User: A phenylalanine sits on a helix beside a strand in my target, a peptidase M20/M25/M40 from Actinomycetes. I have a 63-residue minibinder for that site.

Target: MGTAERGSSHLRLTARGRAGHGSRRNDENAVIRLVQAVRRLAEHRWPVRLIPSVQAYIEQVGAALGVEVDLSDVDGTVARLGGAASLVESTIRNSTTPTALTAGYKVNVIPSTAEALIDTRVLPGGEEELLATVDELIGPHVSRELLNPQPGVQAPIDSPWFDAIADALRFADPAAVVVPYCLGGGTDAKAFARLGIPGYGFSPLWVPEGFDYRAMAHGVNERVPVEGLAFGVKALDRFLSTC

Starting binder: GRNLDRVVDFTETDLRKLKKRYGLVTLNVPFLPFPDGGPNLLLVIKEPGKPPMVYRAKFQPDN

Modelled complex:
């Protein structure tokens, strides 16, 4: 059951410096300033942060698989989850991923500015800390601009809504183990959640034995549309009848 | 029915009014095949002792 989503804080970085001829010494090269900032962002290892849904996922899936859960070594614990690790790997950290660079217009001319675009994903509640770290890493000669920022969101995993949905899923499949998880990206639910309206995903995770887990997040198919549809409709009907 | 064939826009003002009287939850339902390719988000509006009202929902800013 989806209960949380990472936010986005996509960035435009602008490095400024002194323009000049490429053959002359220049200690204020905007291209170099940008590249150093981008390198520091790309190399930064964001610390592990466990939001409630992600911690519950690790603990409950670990118990179901007979894997020892050690929250002092989250990376090691996640690695031991095998195929189930792919659903949590991107949601234990913030991320900053450079995706575009633009600088210069002529081989023998040092430009006065250089720009980068950074795909930035933020765990719910981590927005201020993320930006403070970004400002430290990019340095005094690079500015950042937020591009349509969207905060991360969480729904309670200990609510009557969660319990009613979990009961409906177990009605539709009595063998189901219902676990919370966090989406690495976002849905339309973000706007509602900012108003205090909790949101949950009715997307059952079904992983048959021998399935290629690397395709799970991207190629999660409704493997047999009729069977996946029938289960989803049964669970939804139960929830709407009993909530 | 036909209620789920149409997307209903909800503004912040609409939602704040609804929250005063009703229990609200959103459900992401990716398994439902909507032919328009629109959102798979439901808004459930619950009053105690009554069946819920359910809409395919999209957020519309007040401006």

How do they meet?

Advisor: Every structure and binding outcome here is computed, and none is measured. That phenylalanine is the target's Phe192, surrounded by the binder's Leu15, Thr26, Leu41, Leu43, Ala57 and Phe59. The binder's second strand pairs with the target through backbone hydrogen bonds, Thr26 to Pro198 and Tyr200, and Asn28 to Tyr200 and Phe202. The starting design is our baseline until a variant improves on it.

User: Is it true that L42F would leave binding unaffected?

Advisor: Yes, predicted binding is essentially unaffected, so the baseline stays. The binder's Leu42, on the third strand, rests against the target's Leu236, and phenylalanine does likewise. Either hydrophobic side chain seems to serve.

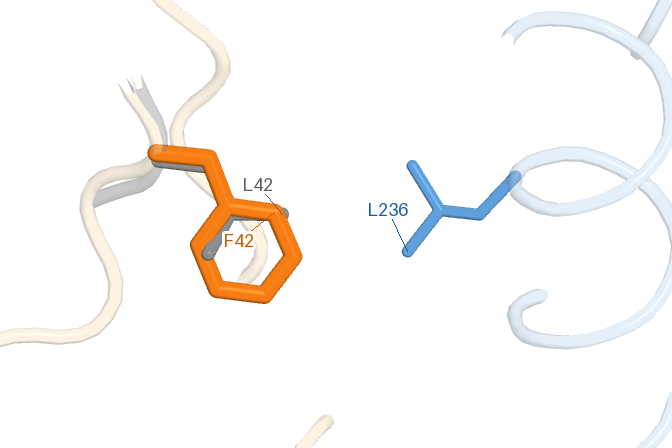
L42F beside the target's Leu236, with the old side chain gray, the new one orange and target residues blue. Each close-up shows one of several predicted models, with close polar atoms joined by dashes; only those that persist from model to model count as bonds in the text.

User: Is binding impaired by F31V?

Advisor: No, it is predicted to be preserved, though without a gain to carry forward. The binder's loop residue Phe31 lies against the target's Phe202, Gly232, Val233 and Leu236, whereas the smaller valine meets Pro204. The contacts don't explain why that trade costs so little.

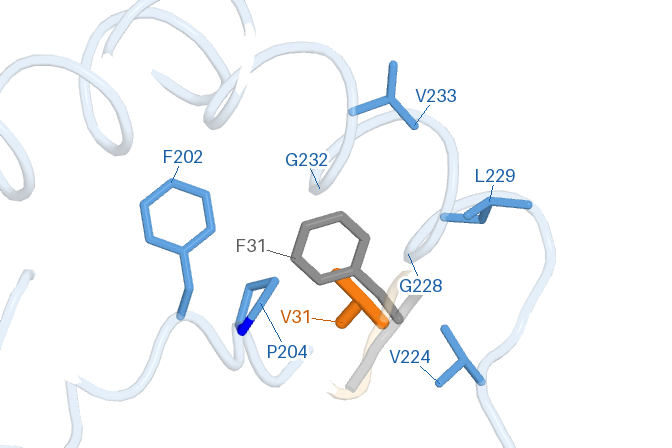
F31V with target residues including Phe202, Pro204, Gly232 and Val233.

User: Is F31V together with L43Q tolerated without loss of affinity?

Advisor: No, predicted affinity falls, and the pair is dropped. Val31 now meets the target's Val224. On the third strand, Gln43 only grazes the target's Phe192 and Ile197, where leucine sat firmly against Phe192, although the binder's Phe10 gains contact with that ring. Since F31V alone is neutral, the likely cause is the polar amide beside a hydrophobic patch.

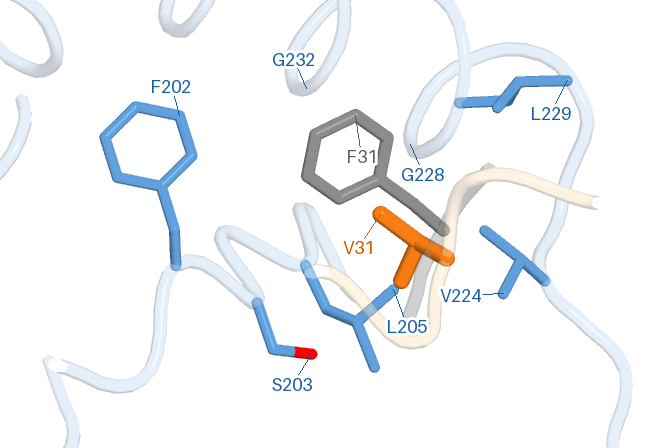
F31V with target residues including Phe202, Val224 and Gly232.

User: Would F59M leave binding unaffected?

Advisor: Essentially yes, in the prediction, and the baseline stands. The binder's Phe59, on the fourth strand, covers the target's Ala191 and Phe192. Flexible, nonpolar methionine covers both too, so a ring appears optional here.

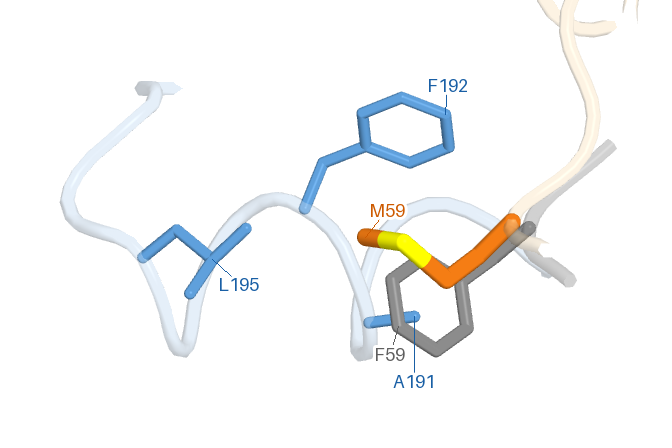
F59M beside the target's Ala191, Phe192 and Leu195.

User: Does F31L impair binding?

Advisor: Yes, modelled binding is impaired, so Phe31 stays. Leucine gives up the ring's contacts with the target's Phe202, Gly232, Val233 and Leu236 and meets Pro204. Valine makes the same trade without penalty, so the contacts leave this difference unexplained.

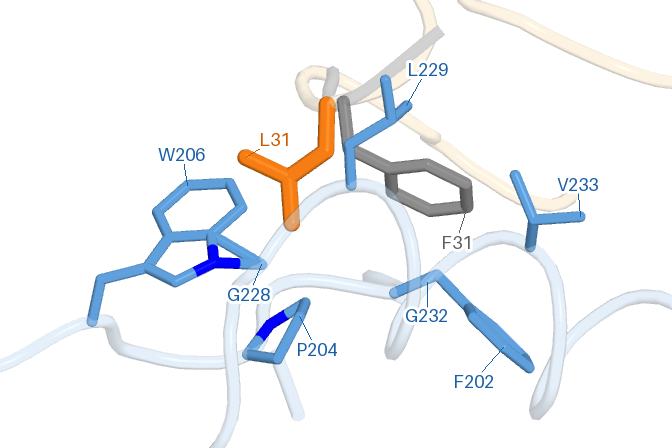
F31L with target residues including Phe202, Pro204 and Val233.

User: Are G23D and K58R tolerated together?

Advisor: Yes, and predicted affinity even improves, making this variant the baseline. Binder position 23, on the second strand, only brushes the target's Trp161 before and after, and position 58, on the fourth, likewise skims Phe192. One edit adds a negative charge and the other keeps a positive one. The contacts don't account for the gain, and neither edit can be credited alone.

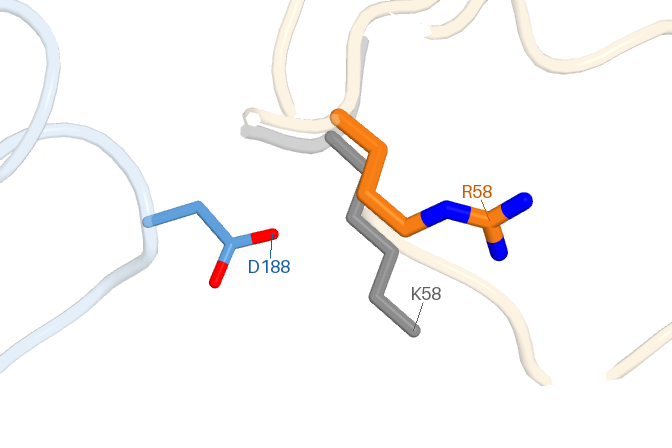
K58R with the target's Asp188.

User: Is it true that D23L with T26Q would leave binding unaffected?

Advisor: No, predicted binding drops sharply, and the baseline stays. The binder's Asp23 is peripheral, while Thr26 lies against the target's Phe192 within the paired strand. The variant has no reliable placement on the target, so there are no new contacts to read. A longer side chain at 26 might disturb the pairing, but D23L could contribute.

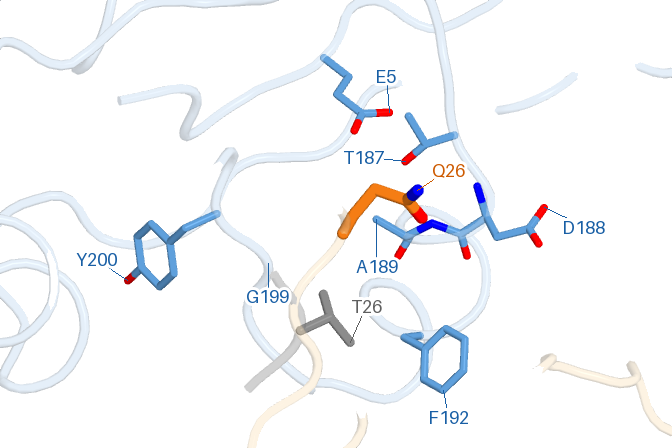
T26Q, with the variant laid onto the earlier design's pose, near target residues including Phe192, Gly199 and Tyr200.

User: Is binding impaired by T26F alone?

Advisor: Yes, severely in the prediction, so it is discarded. Phe26 keeps the backbone hydrogen bonds and reaches beyond the target's Phe192 to Ala189, Ile197, Pro198 and Gly199. However, the binder's Leu27, Leu41 and Leu43 lose the target's Ile165, Ala189 and Phe192, respectively. The ring seems to win its contacts at its neighbors' expense.

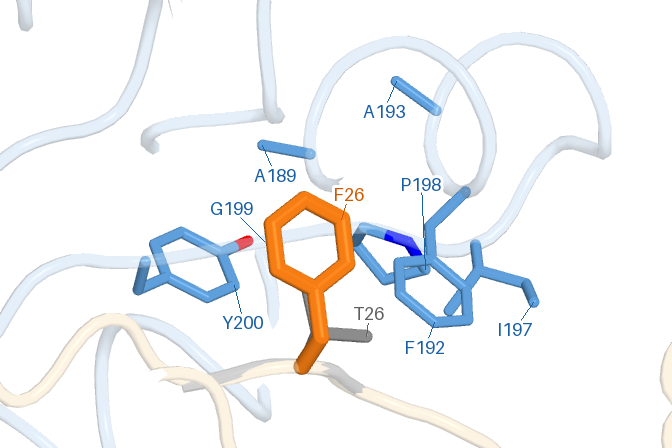
T26F among target residues including Ala189, Phe192, Ile197 and Gly199.

User: Are E12Q and L15F tolerated without loss of affinity?

Advisor: No, much of the predicted affinity is lost, and neither is kept. Both sit on the binder's helix. Gln12 touches the target's Leu195 as glutamate did, and Phe15 keeps leucine's partners, Phe192, Leu195 and Ile197. The binder's Phe31 gains Pro204 and its Phe59 gains Leu195, but its Lys19 loses Ile197 and its Leu43 loses Phe192. Added bulk may shift the helix, though the lost charge could also matter.

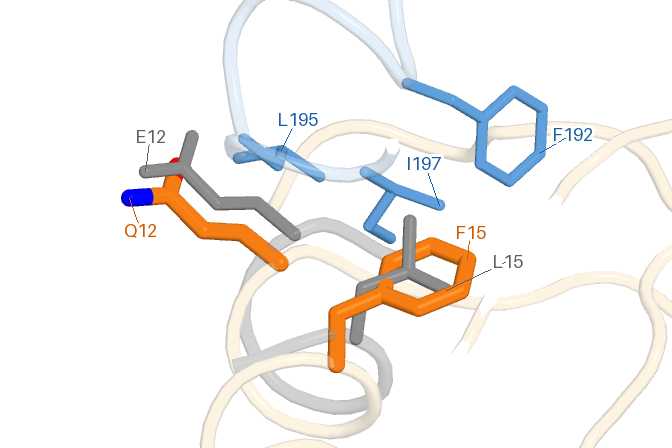
L15F and E12Q beside the target's Phe192, Leu195 and Ile197.

User: Would T26V with P39N leave binding unaffected?

Advisor: No, computed binding falls a long way, and the baseline holds. Val26 retains the backbone bonds and the contact with the target's Phe192. In a binder loop, Pro39 grazes the target's Asp188, while asparagine finds no steady partner. The binder's Val29 and Phe31 gain Phe202 and Pro204, but Leu43 again loses Phe192. Losing either threonine's hydroxyl or proline's rigidity could be responsible.

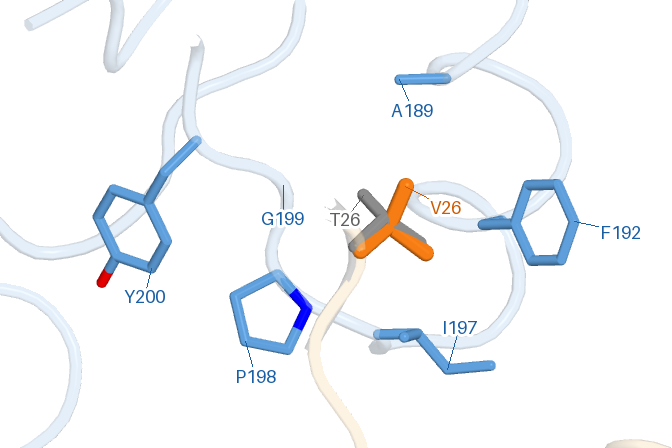
T26V, from the variant with P39N, near target residues including Phe192 and Tyr200.

User: Is binding impaired by T26V with R58K?

Advisor: Yes, it is predicted to be heavily impaired, so this pair goes too. Val26 keeps threonine's contacts, and Lys58, the starting residue, skims the target's Phe192 as arginine does. The binder's Leu27 loses Ile165 and its Leu43 loses Phe192. Two large losses sharing T26V cast suspicion on it, though neither isolates it. Valine is about threonine's size, so the hydroxyl may matter, even though no hydrogen bond from it to the target appears.

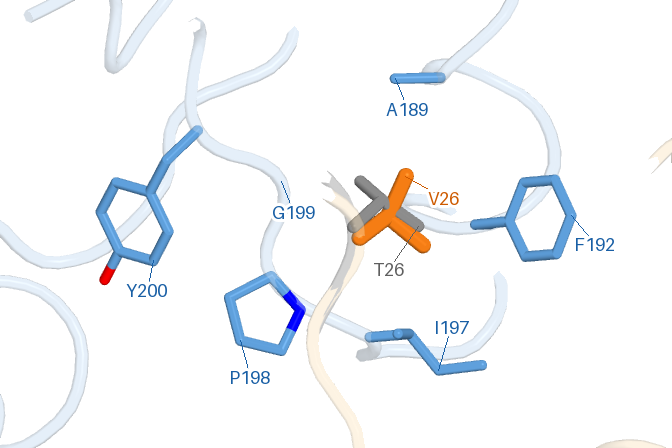
T26V, from the variant with R58K, near target residues including Ala189, Phe192 and Pro198.

User: Is T26I with L32I tolerated?

Advisor: No, predicted affinity declines, and the baseline is unchanged. Ile26 keeps threonine's contacts and adds the target's Gly199. Binder loop residue 32 goes from brushing Val233 and Leu236 to brushing only Leu236. The binder's Arg2 loses Leu240 and its Leu43 loses Phe192. The result fits a preference for a small, polar residue at 26, though L32I may play a part.

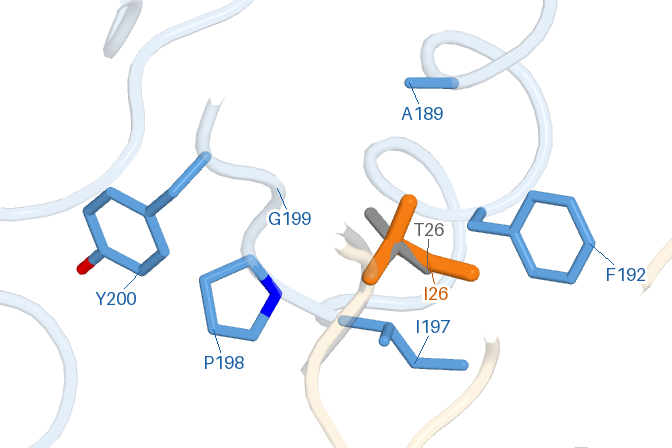
T26I near target residues including Phe192, Pro198 and Gly199.

User: Is it true that D23N with V44I would leave binding unaffected?

Advisor: Yes, essentially unaffected as modelled, so neither is adopted. Asn23 grazes the target's Trp161 just as aspartate does. On the binder's third strand, Val44 lightly touches Trp161, Phe239 and Leu240, and isoleucine only the latter two. These conservative edits suggest that the charge at 23 is dispensable and that 44 has room for a little more bulk.

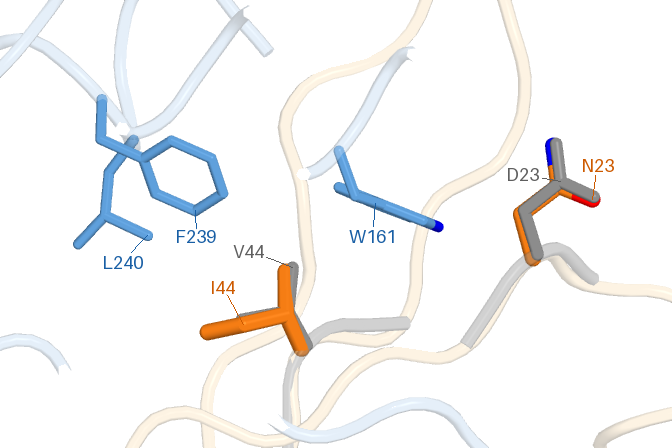
V44I and D23N with the target's Trp161, Phe239 and Leu240.

User: Do V25W and L41F impair binding?

Advisor: Yes, greatly, according to the prediction, and both are left behind. In the paired strand, Trp25 keeps valine's contacts with the target's Trp161 and Pro198 but trades Tyr200 for Phe239. On the third strand, Phe41 keeps leucine's partners, Asp188, Ala189 and Phe192. The binder's Val29 and Leu32 gain Phe202 and Leu236, while its Leu42, Lys46 and Pro52 lose Leu236, Cys243 and Leu240, respectively. The larger rings may prop the sheet away from the target, but their effects can't be separated.

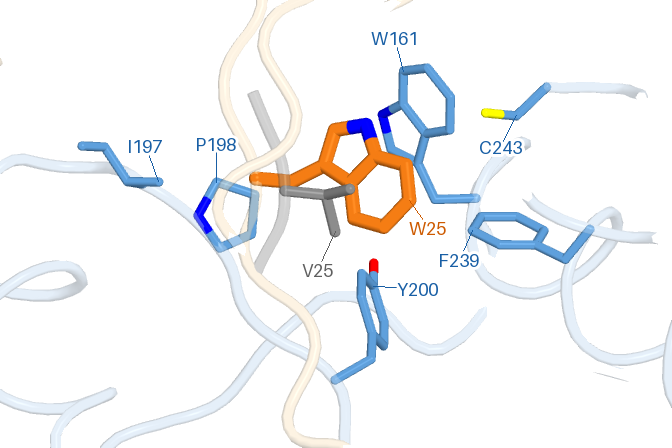
V25W among target residues including Trp161, Pro198, Tyr200 and Phe239.

User: Is R2Y tolerated without loss of affinity?

Advisor: Yes, and computed affinity improves, so it joins the baseline. In the binder's N-terminal loop, Arg2 leans on the target's Leu240, as does tyrosine. An uncharged ring plausibly suits that leucine better. The binder's Val29 gains Phe202 and its Val44 settles against Phe239, while Phe31 loses Val233 and Leu236.

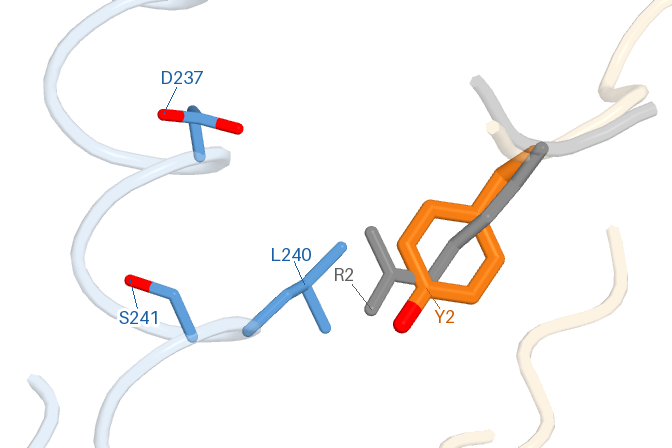
R2Y with the target's Asp237, Leu240 and Ser241.

User: Which design comes out best?

Advisor: The one carrying R2Y, G23D and K58R. Its predicted binding is far better than the starting design's, and its interface is modelled with confidence.

Final binder: GYNLDRVVDFTETDLRKLKKRYDLVTLNVPFLPFPDGGPNLLLVIKEPGKPPMVYRARFQPDN

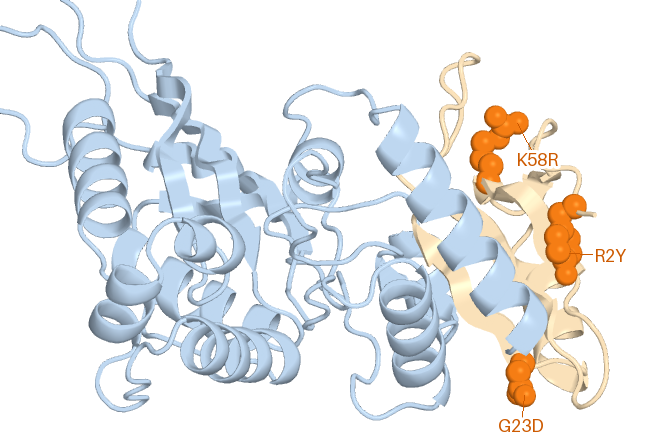
The final complex, with the target pale blue, the binder pale orange and the side chains that differ from the start as orange spheres.

User: What does this target want from a binder?

Advisor: The predictions favor a strand paired with the target's Pro198, Tyr200 and Phe202 through binder residues 26 and 28, with threonine at 26. Around the target's Phe192, Leu195 and Ile197, they favor hydrophobic side chains of moderate size, such as Leu15, Leu24 and Leu41, with phenylalanine or methionine at 59. The binder's Lys19 adds a hydrogen bond to Leu195's backbone.

Across the strand, the binder's Val25 covers Trp161, Leu27 reaches Ile165 and Phe239, and leucine or phenylalanine at 42 covers Leu236. Tyrosine is favored over arginine at 2, against Leu240. Asp23 and Arg58 are favored as a pair, for unclear reasons.

The predictions argue against replacing Thr26, leucine at 31 and probably glutamine at 43. Larger rings at 15, 25 and 41 also warrant caution, although each appears only alongside another edit.